# Editing a minibinder against a Paenibacillus acyl carrier protein

The target was acyl carrier protein from an unclassified Paenibacillus.

Target sequence: MDHNKIDSVLKPILLEVMREGTNIDEIREDTDLINDLALDSILIVNLFAELEEEFRISIRAKDLEQPILKEYRYLKQFVMEKISDDDGMAD

Starting binder: RRTRAERFAELLARLLEEILESPGSVSPEAVEFVFFLVEPAIEFFIPPGEREKILSLIRKIRKIRQ

The predicted pose of the binder on its target:
Amino acid sequence: MDHNKIDSVLKPILLEVMREGTNIDEIREDTDLINDLALDSILIVNLFAELEEEFRISIRAKDLEQPILKEYRYLKQFVMEKISDDDGMAD
Amino acid sequence: RRTRAERFAELLARLLEEILESPGSVSPEAVEFVFFLVEPAIEFFIPPGEREKILSLIRKIRKIRQ
């Protein structure tokens, strides 16, 4: 899945998890998902579960050593890497 | 079809089981982040029948970490 297509899937998932009223324009490459979008622990669990279901990936405790919620682009890169690893196929 | 609560419980249990299975392979910071996710979810999402399993996993991990 390329960079442009993943935005069209990932941003709606974030909006679905977020509090009502969050605008898609608030999600920029450097948006801090915790501080700018006010993700709390409950919303984060919901987000992870939705990501696993949508992309058919498995989030591991080892993965959480990476700051995947500090910026939207980090979350996006993480999802793209997990999709590639789980498929076992090159682009 | 799995409910939302069942998906949350399975995700969280899997994270805890991974930490317990290989205690040195996951950084202390990531372990604390997993606990940050799990502890509030026990009250709000995890079904009562699943709670004892989750709590048992937390206790085992805490004993190893001391």

All structures and binding effects were predictions, obtained by evaluating modelled interfaces rather than by experiment.

1. With p.Phe8Met, p.Leu15Met and p.Val38Ala, the candidate outperformed the starting binder in silico and became the current lead. In the binder's first helix, Met15 kept leucine's contacts with target Arg60 and Ala61 and also reached Ile59 and Leu64. Met8 stayed against target Val45 and Asn46 but left Ala49, while position 38 made no lasting contact either way. Methionine's flexible reach at position 15 may have helped, although no edit was tested alone.

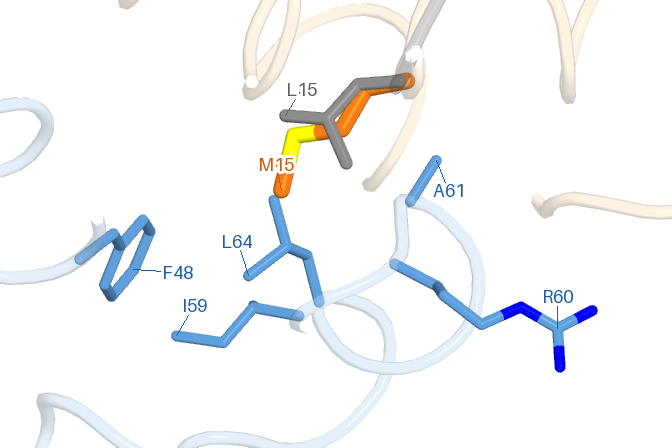
The p.Leu15Met edit, with the old side chain in gray, the new one in orange, and target Phe48, Ile59, Arg60, Ala61 and Leu64 in blue. Only one of the repeated predictions is pictured each time, with dashes for its possible hydrogen bonds; a bond that most other predictions lack is treated as absent in the text.

2. Combining p.Leu11Met, p.Met15Phe and p.Glu18Pro was computed to be highly unfavorable. Met11 and Phe15 retained their predecessors' partners, but Pro18 lost glutamate's packing and its hydrogen bonds to the backbone of target Ala61 and Lys62. Proline cannot replace those bonds and may also have distorted the first helix.

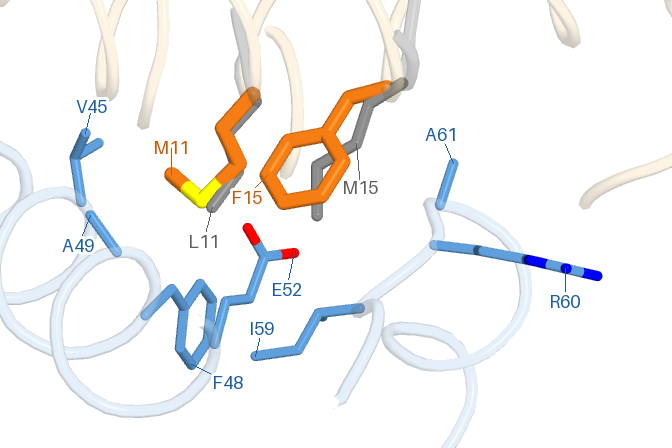
The p.Met15Phe and p.Leu11Met edits near target Val45, Phe48, Glu52 and Ile59 to Ala61.

3. The candidate carrying p.Arg7Glu, p.Ile19Phe and p.Pro40Gly underperformed the current lead in silico. Arg7 had formed a salt bridge with target Glu50 and a hydrogen bond to the Ala49 backbone. Glu7 lost both and placed a negative charge near target Glu53. The other edited positions kept their contacts, making charge repulsion a plausible explanation.

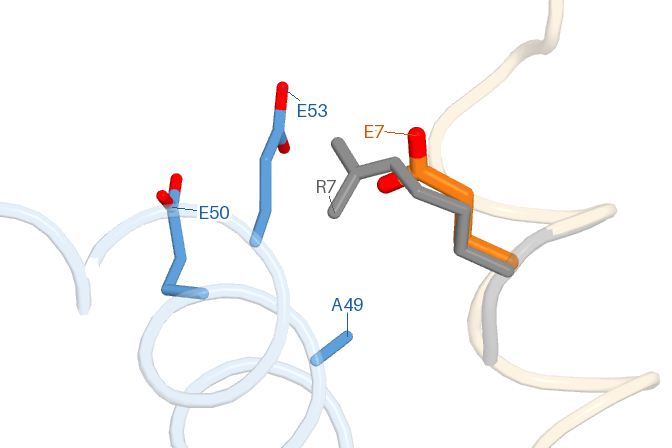
The p.Arg7Glu edit beside target Ala49, Glu50 and Glu53.

4. With p.Arg7Tyr and p.Leu37Arg, the design was expected to be a weaker binder. Tyr7 rested against target Glu53 without arginine's polar bonds. In the second helix, Leu37 had nestled against target Ser41, Ile44, Val45 and Phe48, whereas Arg37 offered only a hydrogen bond from its backbone to Ser41. A charged side chain probably suited this mostly hydrophobic patch poorly.

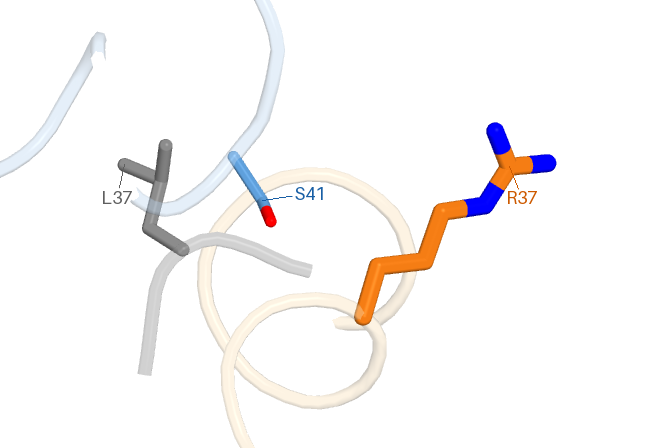
The p.Leu37Arg edit near target Ser41, with the old binder overlaid on the new pose.

5. Together, p.Leu12Asn, p.Arg14Lys and p.Leu37Phe were computed to be unfavorable. Leu12 had sat against target Val45, which the polar Asn12 only grazed. Lys14 preserved the salt bridge to target Glu52, and Phe37 kept leucine's partners while adding target Leu64. Lost hydrophobic cover at position 12 may have outweighed that gain, or the larger ring may have fitted less comfortably.

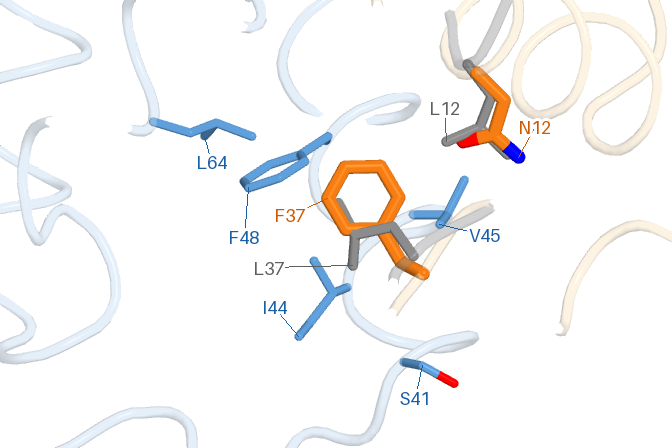
The p.Leu37Phe and p.Leu12Asn edits with target Ser41, Ile44, Val45, Phe48 and Leu64.

6. A candidate with p.Arg4Gly, p.Leu11Asn and p.Phe33Tyr underperformed by a wide margin in silico. The salt bridges from binder positions 4 and 7 to target Glu50 both disappeared. Asn11 hydrogen-bonded to target Glu52 but gave up leucine's contact with Phe48, and Tyr33 kept target Leu64 but lost Leu69. Losses of charge pairing and of nonpolar contact could both have contributed.

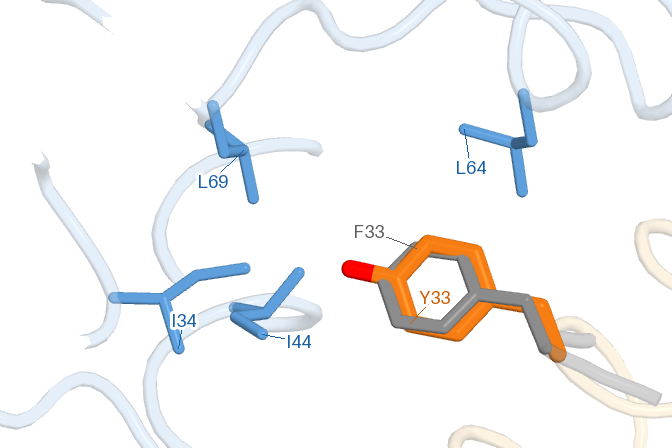
The p.Phe33Tyr edit among target Ile34, Ile44, Leu64 and Leu69.

7. The pair p.Arg7Lys and p.Glu18Gln was computed to be roughly neutral and was not kept. Lys7 formed its salt bridge with target Glu53 instead of Glu50, and binder Arg4 picked up contacts nearby. Gln18 retained the hydrogen bond to the target's Ala61 backbone, though not to Lys62. These conservative replacements apparently preserved enough of the original chemistry.

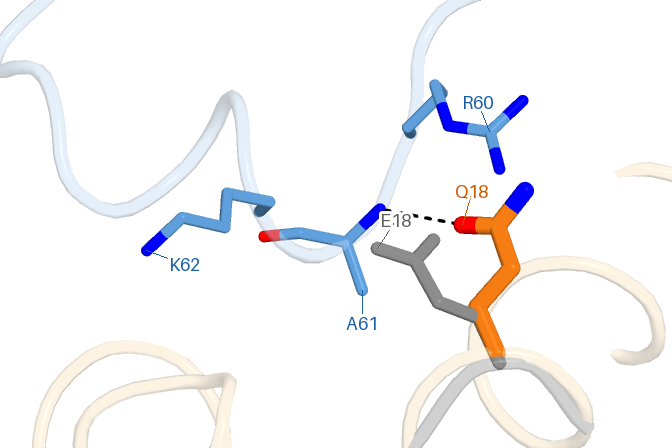
The p.Glu18Gln edit beside target Arg60, Ala61 and Lys62.

8. Introducing p.Glu18Lys and p.Ser27Ala was expected to give a much weaker binder. Lys18 abandoned the hydrogen bonds to the backbone of target Ala61 and Lys62 and paired with Glu65. In the binder's loop, the backbone hydrogen bond from position 27 moved from target Glu65 to Leu64, and the binder shifted on the target. Lysine's side chain cannot accept hydrogen bonds, which may explain the rearrangement.

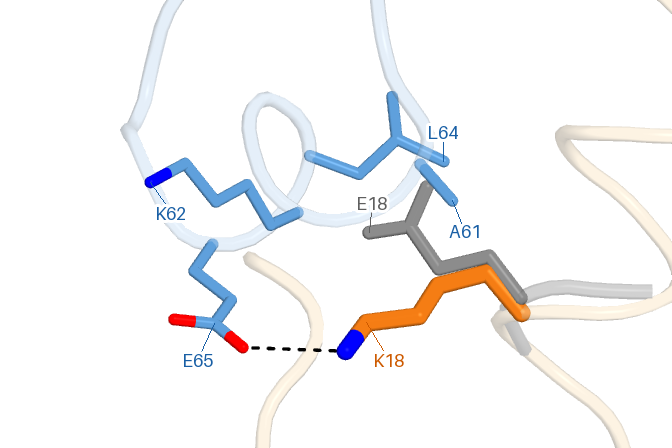
The p.Glu18Lys edit near target Ala61, Lys62, Leu64 and Glu65, with the old binder overlaid on the new pose.

9. The edits p.Ala5Glu and p.Phe44Ala were computed to be favorable, and both joined the current lead. Position 5 had no lasting target contact before or after, and Ala44, in the second helix, touched target Ile42 as phenylalanine had. The contacts did not explain the improvement.

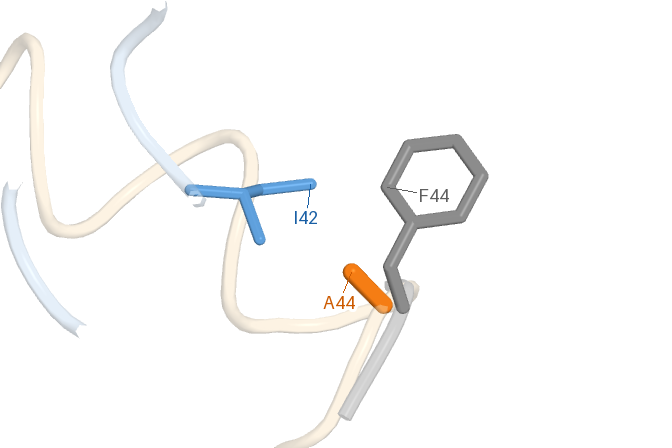
The p.Phe44Ala edit next to target Ile42.

10. With p.Leu11Val and p.Pro40Glu, the candidate underperformed the current lead in silico. The shorter Val11 met target Ala49 instead of Phe48 and Glu52, while Glu40 settled against target Ser41, which proline had only brushed. Binder Arg7 also lost contacts, and Glu18 lost its salt bridge to target Arg60. Either edit could have been responsible.

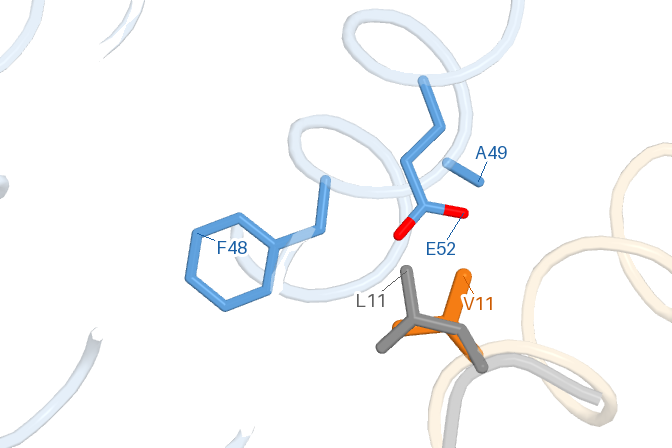
The p.Leu11Val edit with target Phe48, Ala49 and Glu52.

11. Pairing p.Arg14Lys with p.Pro40Glu was computed to be unfavorable. Lys14 maintained the salt bridge to target Glu52 and added a hydrogen bond to Ser58, and Glu40 again leaned on target Ser41. However, binder Arg7 and Leu11 both lost contacts. Glu40, shared with the previous candidate, was a reasonable suspect on this acidic target.

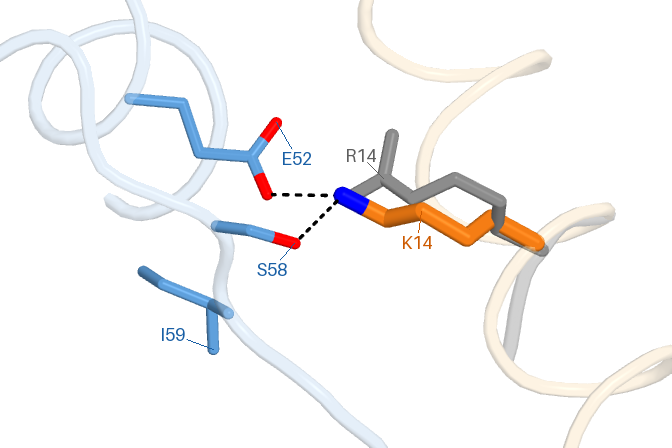
The p.Arg14Lys edit near target Glu52, Ser58 and Ile59.

12. The candidate with p.Leu11Val and p.Arg14Lys roughly matched the current lead in silico and was not carried forward. Val11 again moved to target Ala49, and Lys14 made no lasting contact, while binder Met15 reached target Phe48, perhaps compensating. Since these edits were tolerated together, p.Pro40Glu was the likelier liability in candidates 10 and 11.

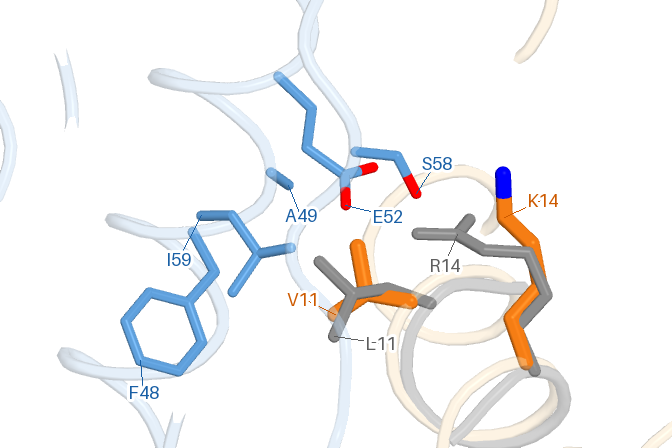
The p.Leu11Val and p.Arg14Lys edits with target Phe48, Ala49, Glu52, Ser58 and Ile59.

13. A design bearing p.Val26Ile, p.Phe36Tyr and p.Ala41Phe was expected to be a weaker binder. In the loop, Ile26 kept valine's contacts with target Ala61 and Lys62. Tyr36 added a hydrogen bond to the target's Ser41 backbone, and binder Phe41 grazed target Ile42 where alanine had made no lasting contact. These contacts offered no clear reason for the decline.

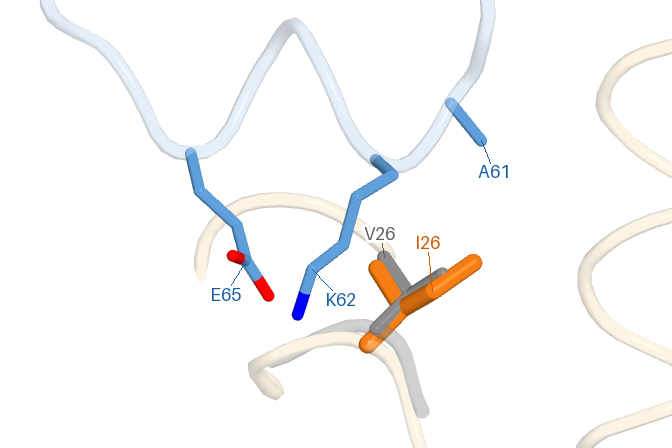
The p.Val26Ile edit beside target Ala61, Lys62 and Glu65.

14. The combination of p.Val26Ile, p.Val34Ile and p.Leu37Tyr was computed to be strongly unfavorable. Ile26 kept the same partners and Ile34 added target Leu64, but Tyr37 lost leucine's contact with target Phe48. A bulky ring with a polar tip may have fitted this patch badly, particularly with a larger neighbor one helical turn away.

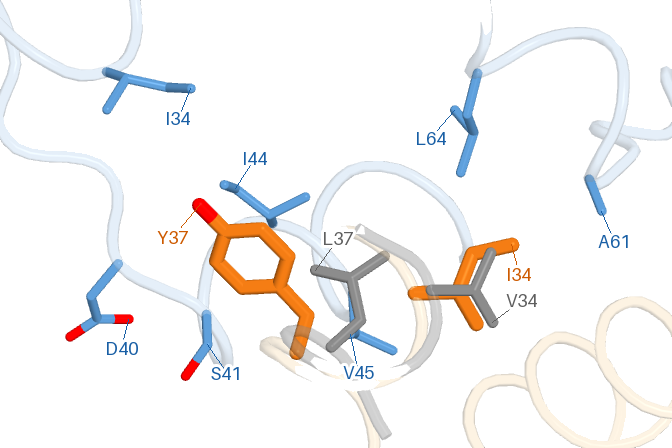
The p.Leu37Tyr and p.Val34Ile edits near target Ser41, Ile44, Val45, Ala61 and Leu64.

15. Applying p.Val26Ile and p.Ile61Val made little computed difference, so the current lead stood. Ile26 still lay against target Ala61 and Lys62, and binder position 61, in the third helix, remained off the interface. This suggested that the other edits in candidates 13 and 14 had caused those declines.

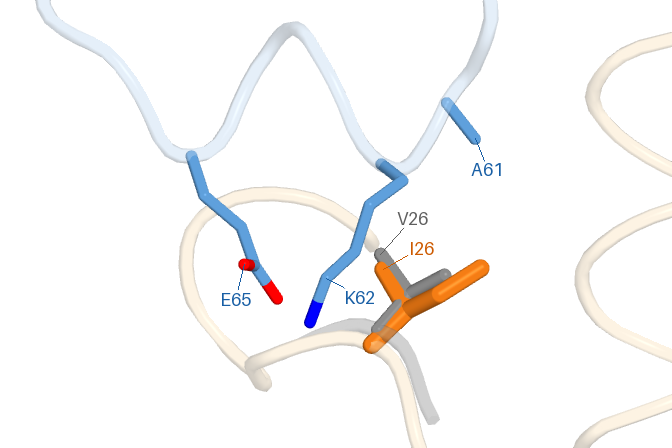
The p.Val26Ile edit with target Ala61, Lys62 and Glu65.

16. With p.Arg7His and p.Pro40Tyr, the candidate underperformed in silico. His7 hydrogen-bonded to target Glu52 and Glu53 but lost arginine's salt bridge to Glu50. Tyr40 lay against target Ser41 and Ile42, where proline had made little contact. The added contacts may not have repaid the cost of replacing arginine with a mostly uncharged residue, or of removing proline.

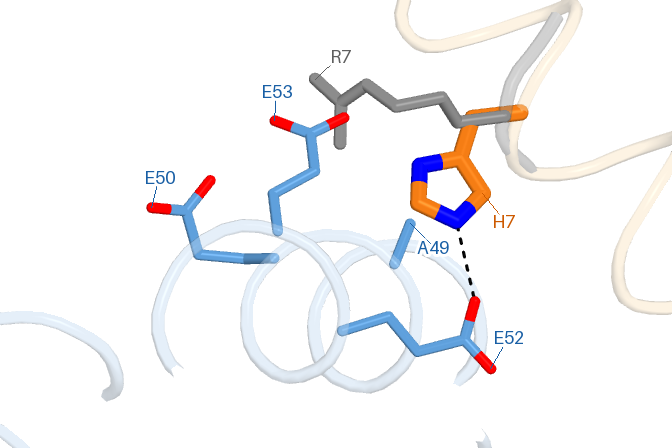
The p.Arg7His edit among target Ala49, Glu50, Glu52 and Glu53.

The best design overall was candidate 9, which carried p.Ala5Glu, p.Phe8Met, p.Leu15Met, p.Val38Ala and p.Phe44Ala. It far outperformed the starting binder in silico, and its interface was predicted with confidence.

Final binder: RRTREERMAELLARMLEEILESPGSVSPEAVEFVFFLAEPAIEAFIPPGEREKILSLIRKIRKIRQ

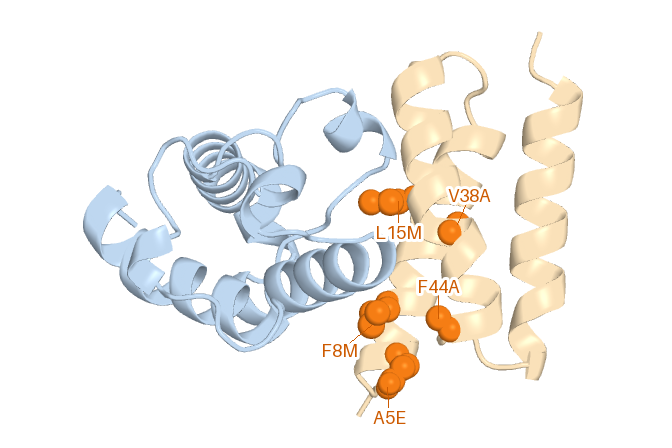
The final complex, with the target in pale blue, the binder in pale orange and side chains that differ from the start as orange spheres.

Against this target, the predictions favored a hydrophobic center built largely from medium-sized side chains. Binder Leu37 covered target Ile44, Val45 and Phe48, supported by Met8, Leu11 and Leu12. Binder Met15 stretched between target Ile59 and Leu64, and Phe33 met target Leu64 and Leu69. Alanine sufficed at binder position 44.

Around that center, the predictions favored a positive residue at binder position 7, facing target Glu50 and Glu53, and a hydrogen-bond acceptor such as glutamate or glutamine at position 18, facing the target backbone at Ala61. Because edits always came in groups, the warnings remained inferences: avoid proline or lysine at binder position 18, asparagine at 11 or 12, and arginine or aromatic rings at 37. Every candidate that replaced Pro40 also underperformed in silico, even when the new side chain touched more of the target.